# Fitting a minibinder to the strand and helix of an ACT domain

A lone tyrosine is the only aromatic residue in this binding site. It sits on a helix beside an exposed β-strand, which offers backbone hydrogen bonds and a row of hydrophobic side chains. The target is an ACT domain-containing protein from Fructilactobacillus sanfranciscensis, and the binder has 90 residues.

Target sequence: MTIAKKYIVNKELLPTILPKVVKAYKLLDSGKAKSISNAAKQIGISRDVIYKYRGLISDYDDSELSKKVIFSVRINDQYGVMSKILTVISKNDASVITINMTLPIHKEAVINFTIDTHQLRESLHEMLDEINELPEIISVNLISAE

Starting binder: MQRIKIRIVAYVDGEQVVDINLPILAPREDEDEVVEGYTSTFIDFLFDLIARRVPPGESADVEIVVEIEYLDDDGDVEKRRVYRVRRRIN

In silico complex, binder last:
Amino acid sequence: MTIAKKYIVNKELLPTILPKVVKAYKLLDSGKAKSISNAAKQIGISRDVIYKYRGLISDYDDSELSKKVIFSVRINDQYGVMSKILTVISKNDASVITINMTLPIHKEAVINFTIDTHQLRESLHEMLDEINELPEIISVNLISAE
Amino acid sequence: MQRIKIRIVAYVDGEQVVDINLPILAPREDEDEVVEGYTSTFIDFLFDLIARRVPPGESADVEIVVEIEYLDDDGDVEKRRVYRVRRRIN
Repeated sequence: MTIAKKYIVNKELLPTILPKVVKAYKLLDSGKAKSISNAAKQIGISRDVIYKYRGLISDYDDSELSKKVIFSVRINDQYGVMSKILTVISKNDASVITINMTLPIHKEAVINFTIDTHQLRESLHEMLDEINELPEIISVNLISAE
Repeated sequence: MQRIKIRIVAYVDGEQVVDINLPILAPREDEDEVVEGYTSTFIDFLFDLIARRVPPGESADVEIVVEIEYLDDDGDVEKRRVYRVRRRIN
């Protein structure tokens, strides 16, 4: 999918709320905030503002523009669990690039997801936790961020 | 047990954007049901994913290519199916 046209501007042209939103994203990406609620509280902005600008603004020189995350999900081999995992991914607006599943062995399979995190509604950790809470999930492991 | 390899690739305006690879194992009596379950689930997911990314007032031509290989005991392709699902998203 092609990202819409982007502009680079001096931050002095921006409403003051926007640099605060960028700080919230940095807290989430660095793990200094474990949730959007926590980041909102730390920065002093609403959750709604963080959601509103998701994927629309970032620092020009920010290494968080490293764009791909690989995580694995170990499951019991059931159709119903795949649909549930995909529903969570869709709800979080993760942009899926690849999905690679292993052949089931001993009724277990591993699914490796490569995603783009630019437009996540919640933090990566919150999405992974939501997946891990599904009853059919054995484990969720973050493999690589970049 | 039948070893089956499903590959699903999504193209938006001719550009490949998603590549999905699913090796599965199913009893021969259930293979069509299993394949249908996986393919329909992912096709629905892909159209939803892409629709969420099309900007308001724009459209996109989406093509999903599904390739299914049924393997014999030696790992050689016994049967192969390929089909395409096309939809314009507005």

All structures and binding changes here come from computer prediction, with nothing measured in a laboratory.

At the start, the binder's second strand pairs with the target's backbone at Ile97, Ile99 and Met101, then runs on toward the loop at Leu103. The binder's first helix lies against target Tyr79, Met82, Ser83 and Leu86, and makes polar contacts with Ser90 and Asp93. Each variant mutates the binder and is compared with the running best, initially the starting design.

## 1. Ile24Thr + Phe42Leu

What happens when a strand residue turns polar and a helix residue loses its ring? Ile24 grazes target Met101, Leu103 and Pro104, while Phe42 rests against target Met82 and Leu86.

Result: Predicted affinity is lower. Thr24 only skims the loop, and Leu42 hardly reaches Met82 and Leu86. Binder Arg3 gains contact with target Leu103, but the Asp48 hydrogen bond to target Ser90 and the Arg52 salt bridge to target Asp93 disappear. Leucine may underfill the hydrophobic patch, though either mutation could be responsible.

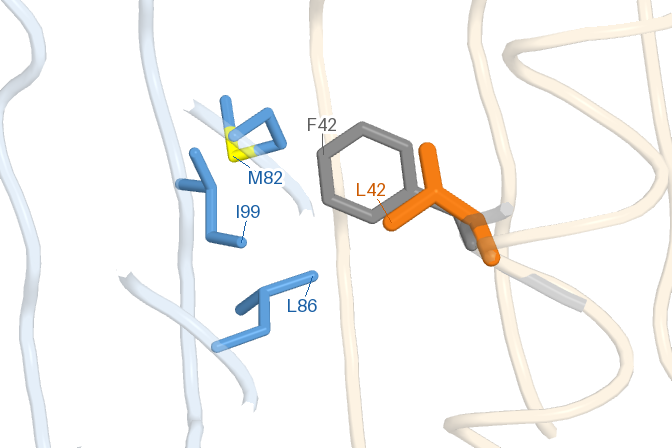
Phe42Leu is shown with the old side chain in gray, the new one in orange, and target Met82, Leu86 and Ile99 in blue. Dashes in these pictures mark polar contacts in a single prediction; the text goes by what most predictions agree on, which may be fewer bonds.

## 2. Asp19Ile

Does a hydrophobic side chain suit the pairing strand? Asp19 forms backbone hydrogen bonds with target Ile97 and Ile99.

Result: Predicted affinity is about the same, and the running best stays. Ile19 makes the same bonds, which probably depend little on the side chain.

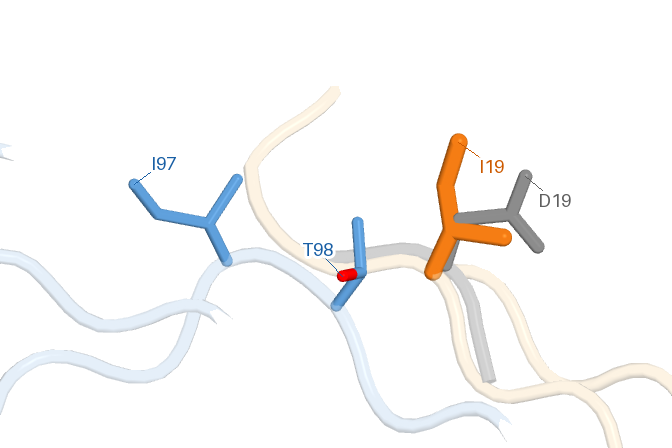
Asp19Ile is shown beside target Ile97 and Thr98.

## 3. Gln2Ser + Asp19Glu

What about a shorter residue at position 2 and a longer acid at 19? Gln2, in the first strand, has no lasting target contact, and Asp19 pairs with target Ile97 and Ile99.

Result: The modelled interaction is essentially unchanged, so neither mutation is kept. Ser2 stays clear of the target and Glu19 preserves the pairing. A new hydrogen bond from binder Arg53 to the backbone of target Ala94 brings no evident benefit.

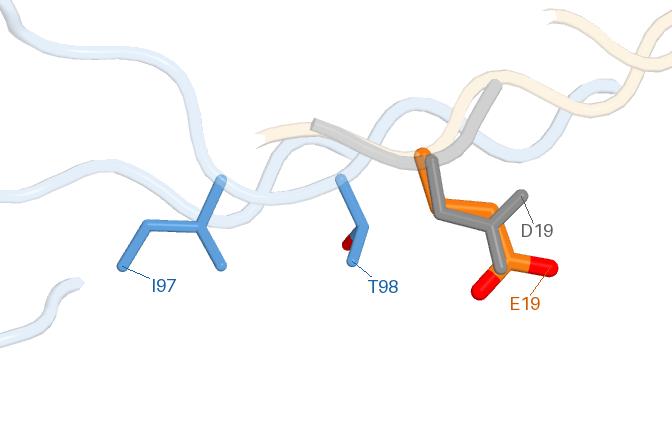
Asp19Glu is shown next to target Ile97 and Thr98.

## 4. Val18Tyr + Leu25Tyr

How do tyrosines fare at opposite ends of the second strand's contact surface? Val18 sits against target Val96, and Leu25 against target Leu103.

Result: This variant is expected to be a far weaker binder. The prediction cannot place it reliably on the target, so there are no new contacts to interpret. A bulky ring may obstruct strand pairing, but this pair cannot show which one.

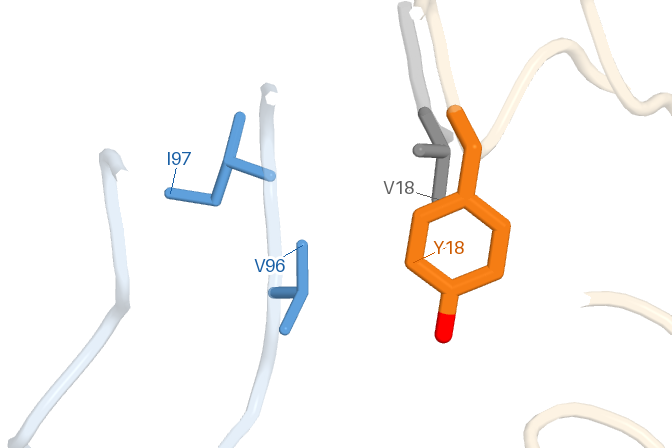
Val18Tyr is shown with target Val96 and Ile97.

## 5. Val18Leu

What does one extra carbon at position 18 do? Here only the valine touching target Val96 changes.

Result: Predicted affinity decreases sharply, again without a trustworthy bound structure. Valine is compact, branches at its β-carbon and favors strands, so position 18 plausibly needs that shape. The same explanation would cover tyrosine here, leaving the effect of Leu25Tyr unknown.

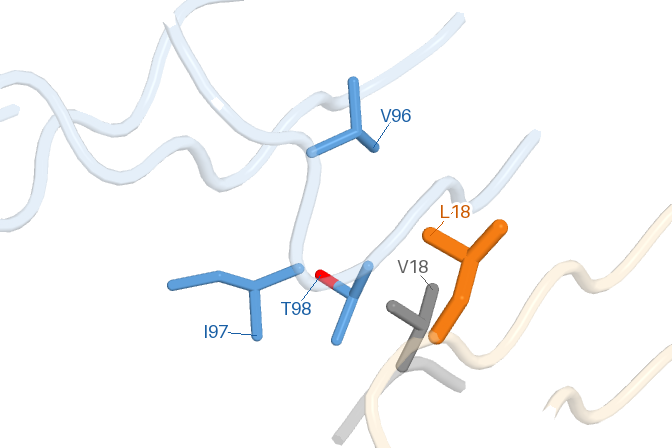
Val18Leu is shown near target Val96, Ile97 and Thr98.

## 6. Leu49Met

How does an unbranched side chain behave where the binder's helix faces the target's strand? Leu49 only brushes target Ala94, Ser95 and Val96.

Result: Predicted affinity increases, and this variant becomes the running best. Met49 settles against Ser95 and Val96. Its longer, flexible side chain probably spans a gap that leucine leaves open, without bringing a charge next to the valine.

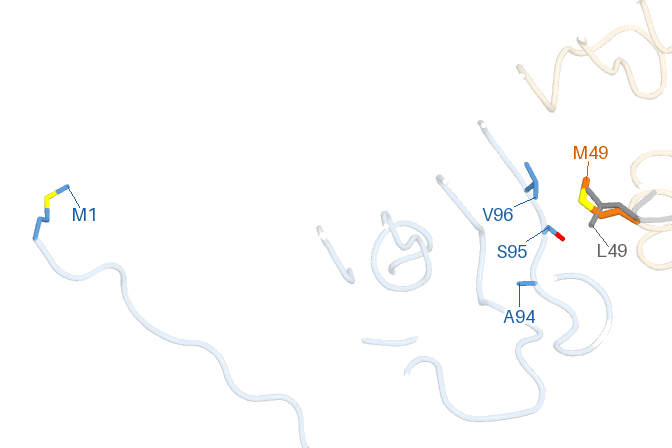
Leu49Met is shown among target Met1, Ala94, Ser95 and Val96.

## 7. Val17Leu

What does the valine-to-leucine swap do one place earlier in the strand? Val17 has only slight contact with target Val96 and Ile97.

Result: Predicted affinity holds steady, and the mutation is set aside. Leu17 is just as peripheral, which may explain why it is tolerated where Leu18 is not. Binder Arg52 loses a hydrogen bond to the backbone of target Ser90 at no apparent cost.

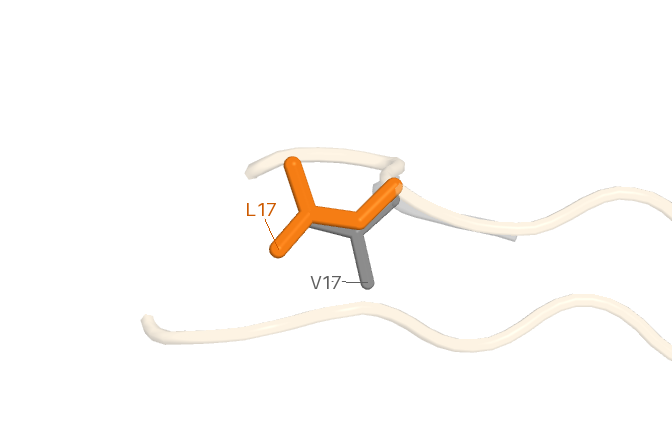
Val17Leu is shown with no target residue close enough to be drawn.

## 8. Asp19Asn

Does the charge at position 19 matter? Asp19 bonds to target Ile97 and Ile99 through its backbone, and asparagine is its neutral counterpart.

Result: The variant performs on a par with the running best in silico and is not adopted. Asn19 retains the pairing, suggesting that the charge contributes little.

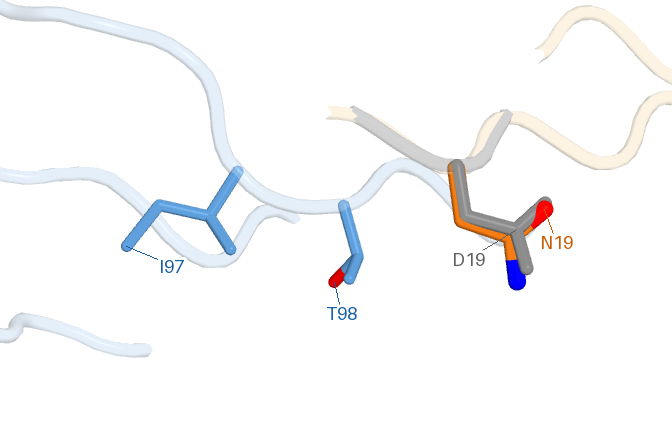
Asp19Asn is shown alongside target Ile97 and Thr98.

## 9. Asn21Leu + Tyr38Val

What follows from placing aliphatic residues at strand position 21 and helix position 38? Asn21 pairs with the backbone of target Ile99 and Met101 and also hydrogen bonds to Asn100. In the running best, Tyr38 lightly touches target Asp77 and Met101.

Result: The modelled interaction gets weaker. Leu21 keeps the backbone pairing but loses the bond to Asn100, and Val38 has no stable contact with the target. The missing polar group, the shorter reach from the helix, or both could account for the decline.

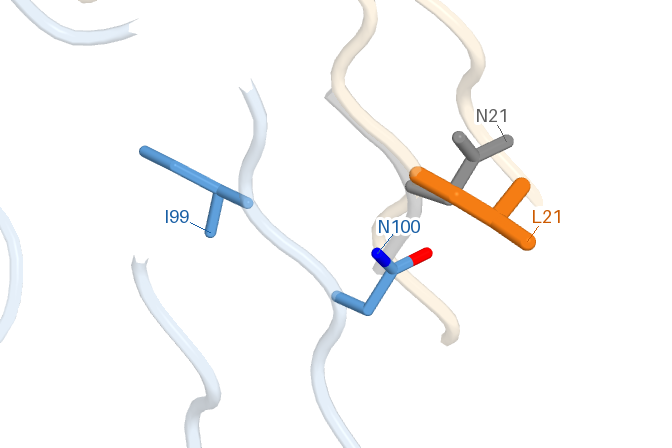
Asn21Leu is shown beside target Ile99 and Asn100.

## 10. Arg3His + Pro23Asn

How does the binder respond to mutations near the target's loop? Arg3, in the first strand, makes no consistent target contact. Pro23, in the second, lies against target Met101, Thr102 and Leu103.

Result: The variant outperforms the running best in silico and takes its place, adding both mutations to Met49. Asn23 hydrogen bonds to the backbone of Met101 while staying against Thr102 and Leu103. His3 meets Leu103 and binder Leu25 gains contact with target Pro104, although binder Asn21 lets go of target Asn100.

Proline lacks a backbone NH, so replacing it plausibly extends the strand pairing. Because the mutations arrive together, neither can be given the credit alone.

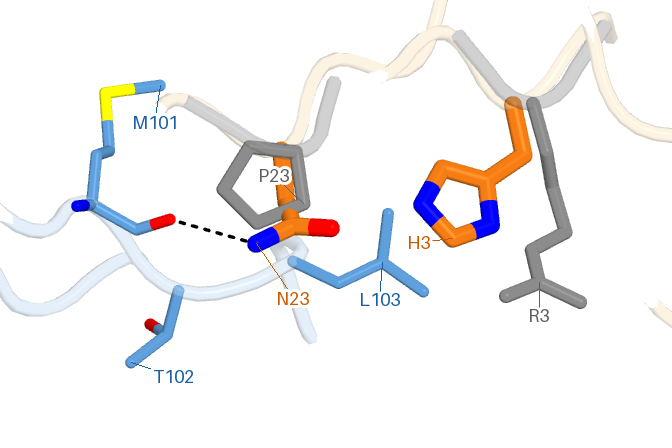
Pro23Asn and Arg3His are shown with target Met101, Thr102 and Leu103.

## 11. His3Pro

How much depends on the histidine? His3 leans on target Leu103.

Result: Predicted affinity hardly moves, and His3 stays. Pro3 makes only glancing contact with Leu103, so close packing from this position appears dispensable.

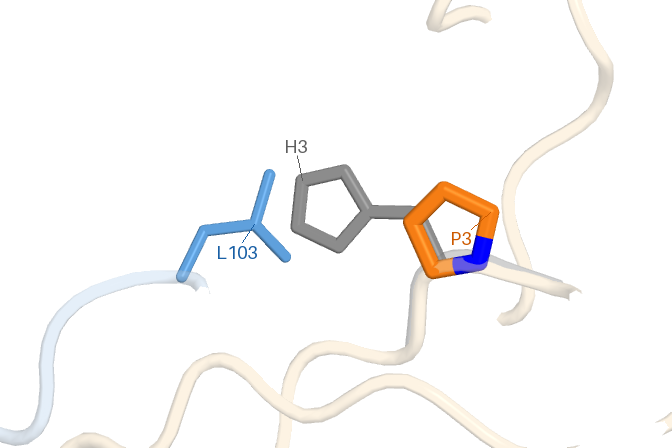
His3Pro is shown next to target Leu103.

## 12. Asp19Gln

What does a longer, neutral amide do in the pairing strand? Asp19 still bonds to the backbone of target Ile97 and Ile99.

Result: The variant is expected to bind about as well as the running best, which stands. Gln19 keeps the pairing, and binder Asn21 regains its bond to target Asn100. Since that bond returns without a gain, it is probably a minor contributor.

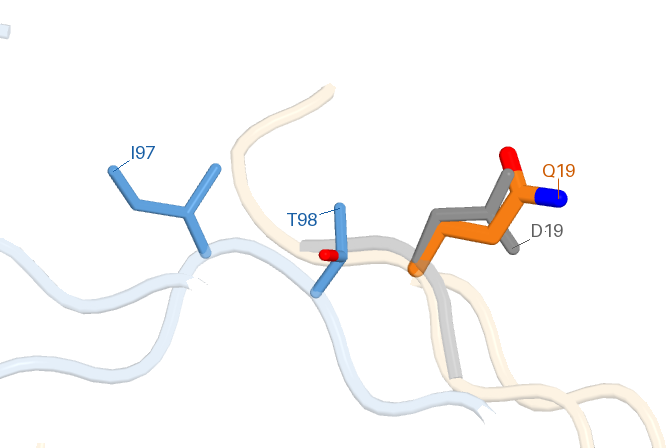
Asp19Gln is shown near target Ile97 and Thr98.

## 13. Ala60Val

Can a mutation in the binder's third strand influence the interface? Ala60 has no persistent contact with the target.

Result: Predicted affinity is effectively unchanged, and alanine remains. Valine generally suits strands, but Val60 does not engage the target either.

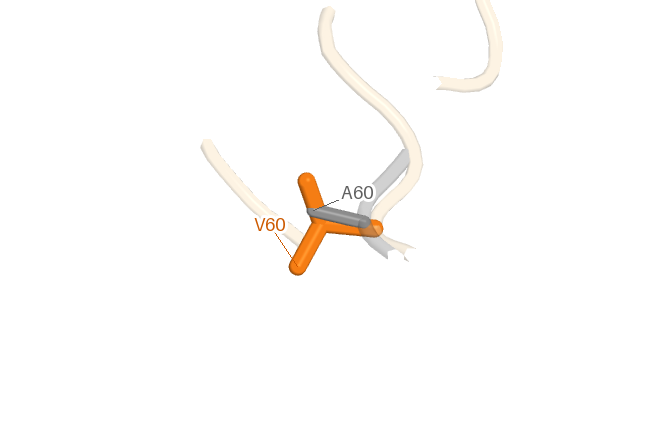
Ala60Val is shown without target residues, as none lies near enough.

## 14. Ile24Ala + Arg53Ile

What comes of trimming a strand residue and removing a charge from the helix? Ile24 skims target Met101 and Leu103, and Arg53 now only grazes target Ser95.

Result: The modelled interaction is about as strong as before, so neither mutation is carried forward. Ala24 lightly touches Leu103, and Ile53 brushes target Ser95 and Gln119. Binder Phe45 gains contact with target Ser90, while binder Arg52 lies against target Asp93 and bonds to its backbone. Both mutated positions seem marginal, although opposing effects could cancel.

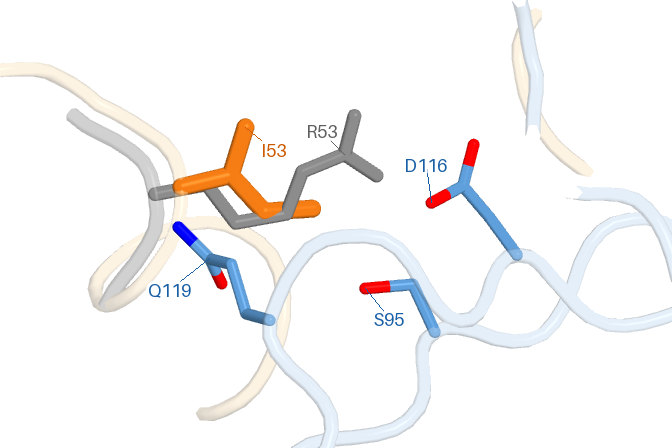
Arg53Ile is shown with target Ser95, Asp116 and Gln119.

## 15. Tyr38Leu

Does helix position 38 need an aromatic ring? Tyr38 now rests against target Tyr79 and Met82.

Result: Predicted affinity stays level, and the tyrosine is retained. Leu38 reaches the same residues. Binder Ile24 also settles against target Tyr79 and Met101, and the backbone of binder Leu25 hydrogen bonds to Tyr79. A hydrophobic side chain with enough reach apparently suffices.

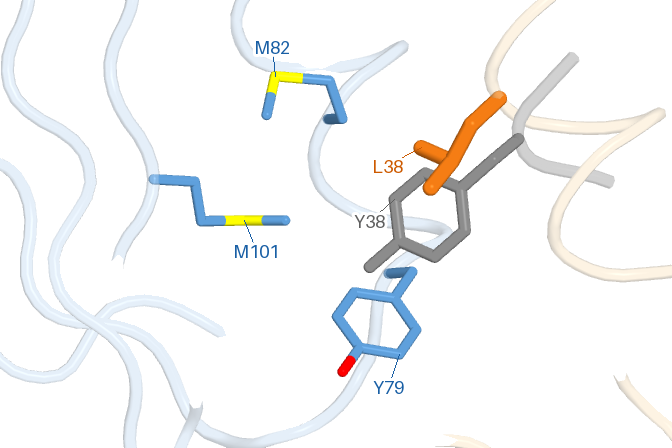
Tyr38Leu is shown among target Tyr79, Met82 and Met101.

## 16. Tyr38Gln + Phe45Leu

What happens when two rings on the helix give way to an amide and a leucine? Tyr38 contacts target Tyr79 and Met82, while Phe45 spans target Leu86 and Val96.

Result: The variant underperforms in silico and is dropped. Gln38 only skims target Tyr79 and Gly80, and Leu45 keeps Leu86 but loses Val96. Binder Phe42 parts from target Ile99, and binder Met49 shifts from target Ser95 toward Leu86. New contacts from binder Val34 to target Tyr79 and from binder Asn21 to target Asn100 do not compensate. Poorer hydrophobic filling is a likely cause, but neither mutation is tested alone.

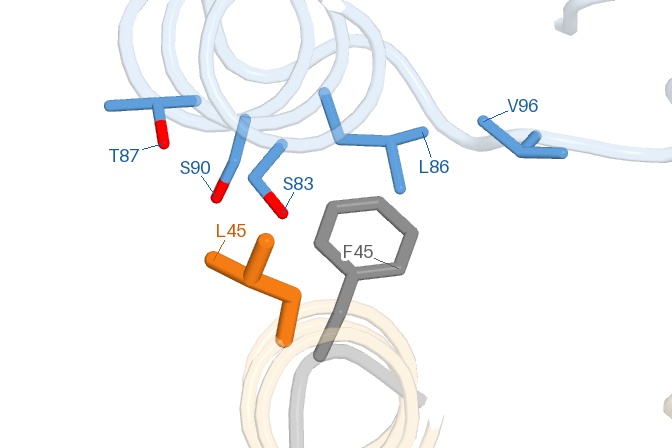
Phe45Leu is shown with target Ser83, Leu86, Thr87, Ser90 and Val96.

## 17. His3Arg + Asn23Asp

How do charged residues fare beside the loop? His3 touches target Leu103. Asn23 hydrogen bonds to the backbone of target Met101 and lies against Thr102 and Leu103.

Result: Predicted affinity is much the same, leaving the running best in place. Arg3 contacts Leu103, and binder Ile24 moves against Met101. Asp23 keeps the backbone pairing and loop contacts but lacks asparagine's additional bond to Met101. This fits the idea that the backbone NH at position 23 matters more than the side-chain amide.

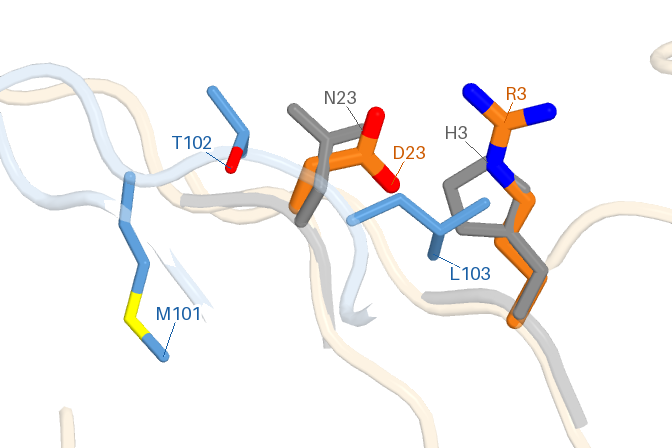
Asn23Asp and His3Arg are shown beside target Met101, Thr102 and Leu103.

## The design and its target

The overall best is variant 10, which carries Arg3His + Pro23Asn + Leu49Met. Its predicted affinity is much higher than the starting design's, and its interface is modelled with confidence.

Final binder: MQHIKIRIVAYVDGEQVVDINLNILAPREDEDEVVEGYTSTFIDFLFDMIARRVPPGESADVEIVVEIEYLDDDGDVEKRRVYRVRRRIN

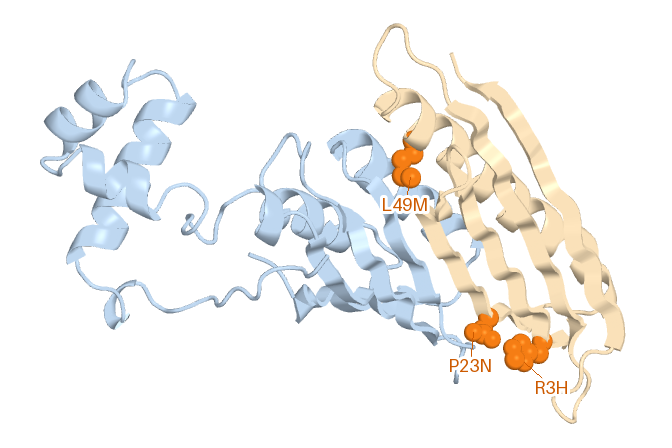
The whole final complex is shown with the target in pale blue, the binder in pale orange and the side chains that differ from the start as orange spheres.

The predictions favor a binder strand that pairs with target Ile97, Ile99 and Met101 through the backbone of positions 19, 21 and 23. Position 19 accepts acidic, amide and hydrophobic side chains, while position 23 appears to prefer asparagine or aspartate to proline. Along this strand, the favored design sets compact Val18 against target Val96, Ile20 against Ile99, and Leu25 against Leu103 and Pro104.

On the binder's helix, the predictions favor hydrophobic side chains with reach: tyrosine or leucine at 38 for target Tyr79 and Met82, phenylalanines at 42 and 45 around Leu86, and methionine at 49 for Ser95 and Val96. Peripheral binder positions 3, 17 and 60 tolerate the substitutions tried.

The clearest thing to avoid is a larger residue at position 18, where even leucine sharply lowers predicted affinity. Shrinking Phe42 or Phe45, making position 38 small or polar, and putting leucine at 21 also look unfavorable, though that evidence comes only from paired mutations.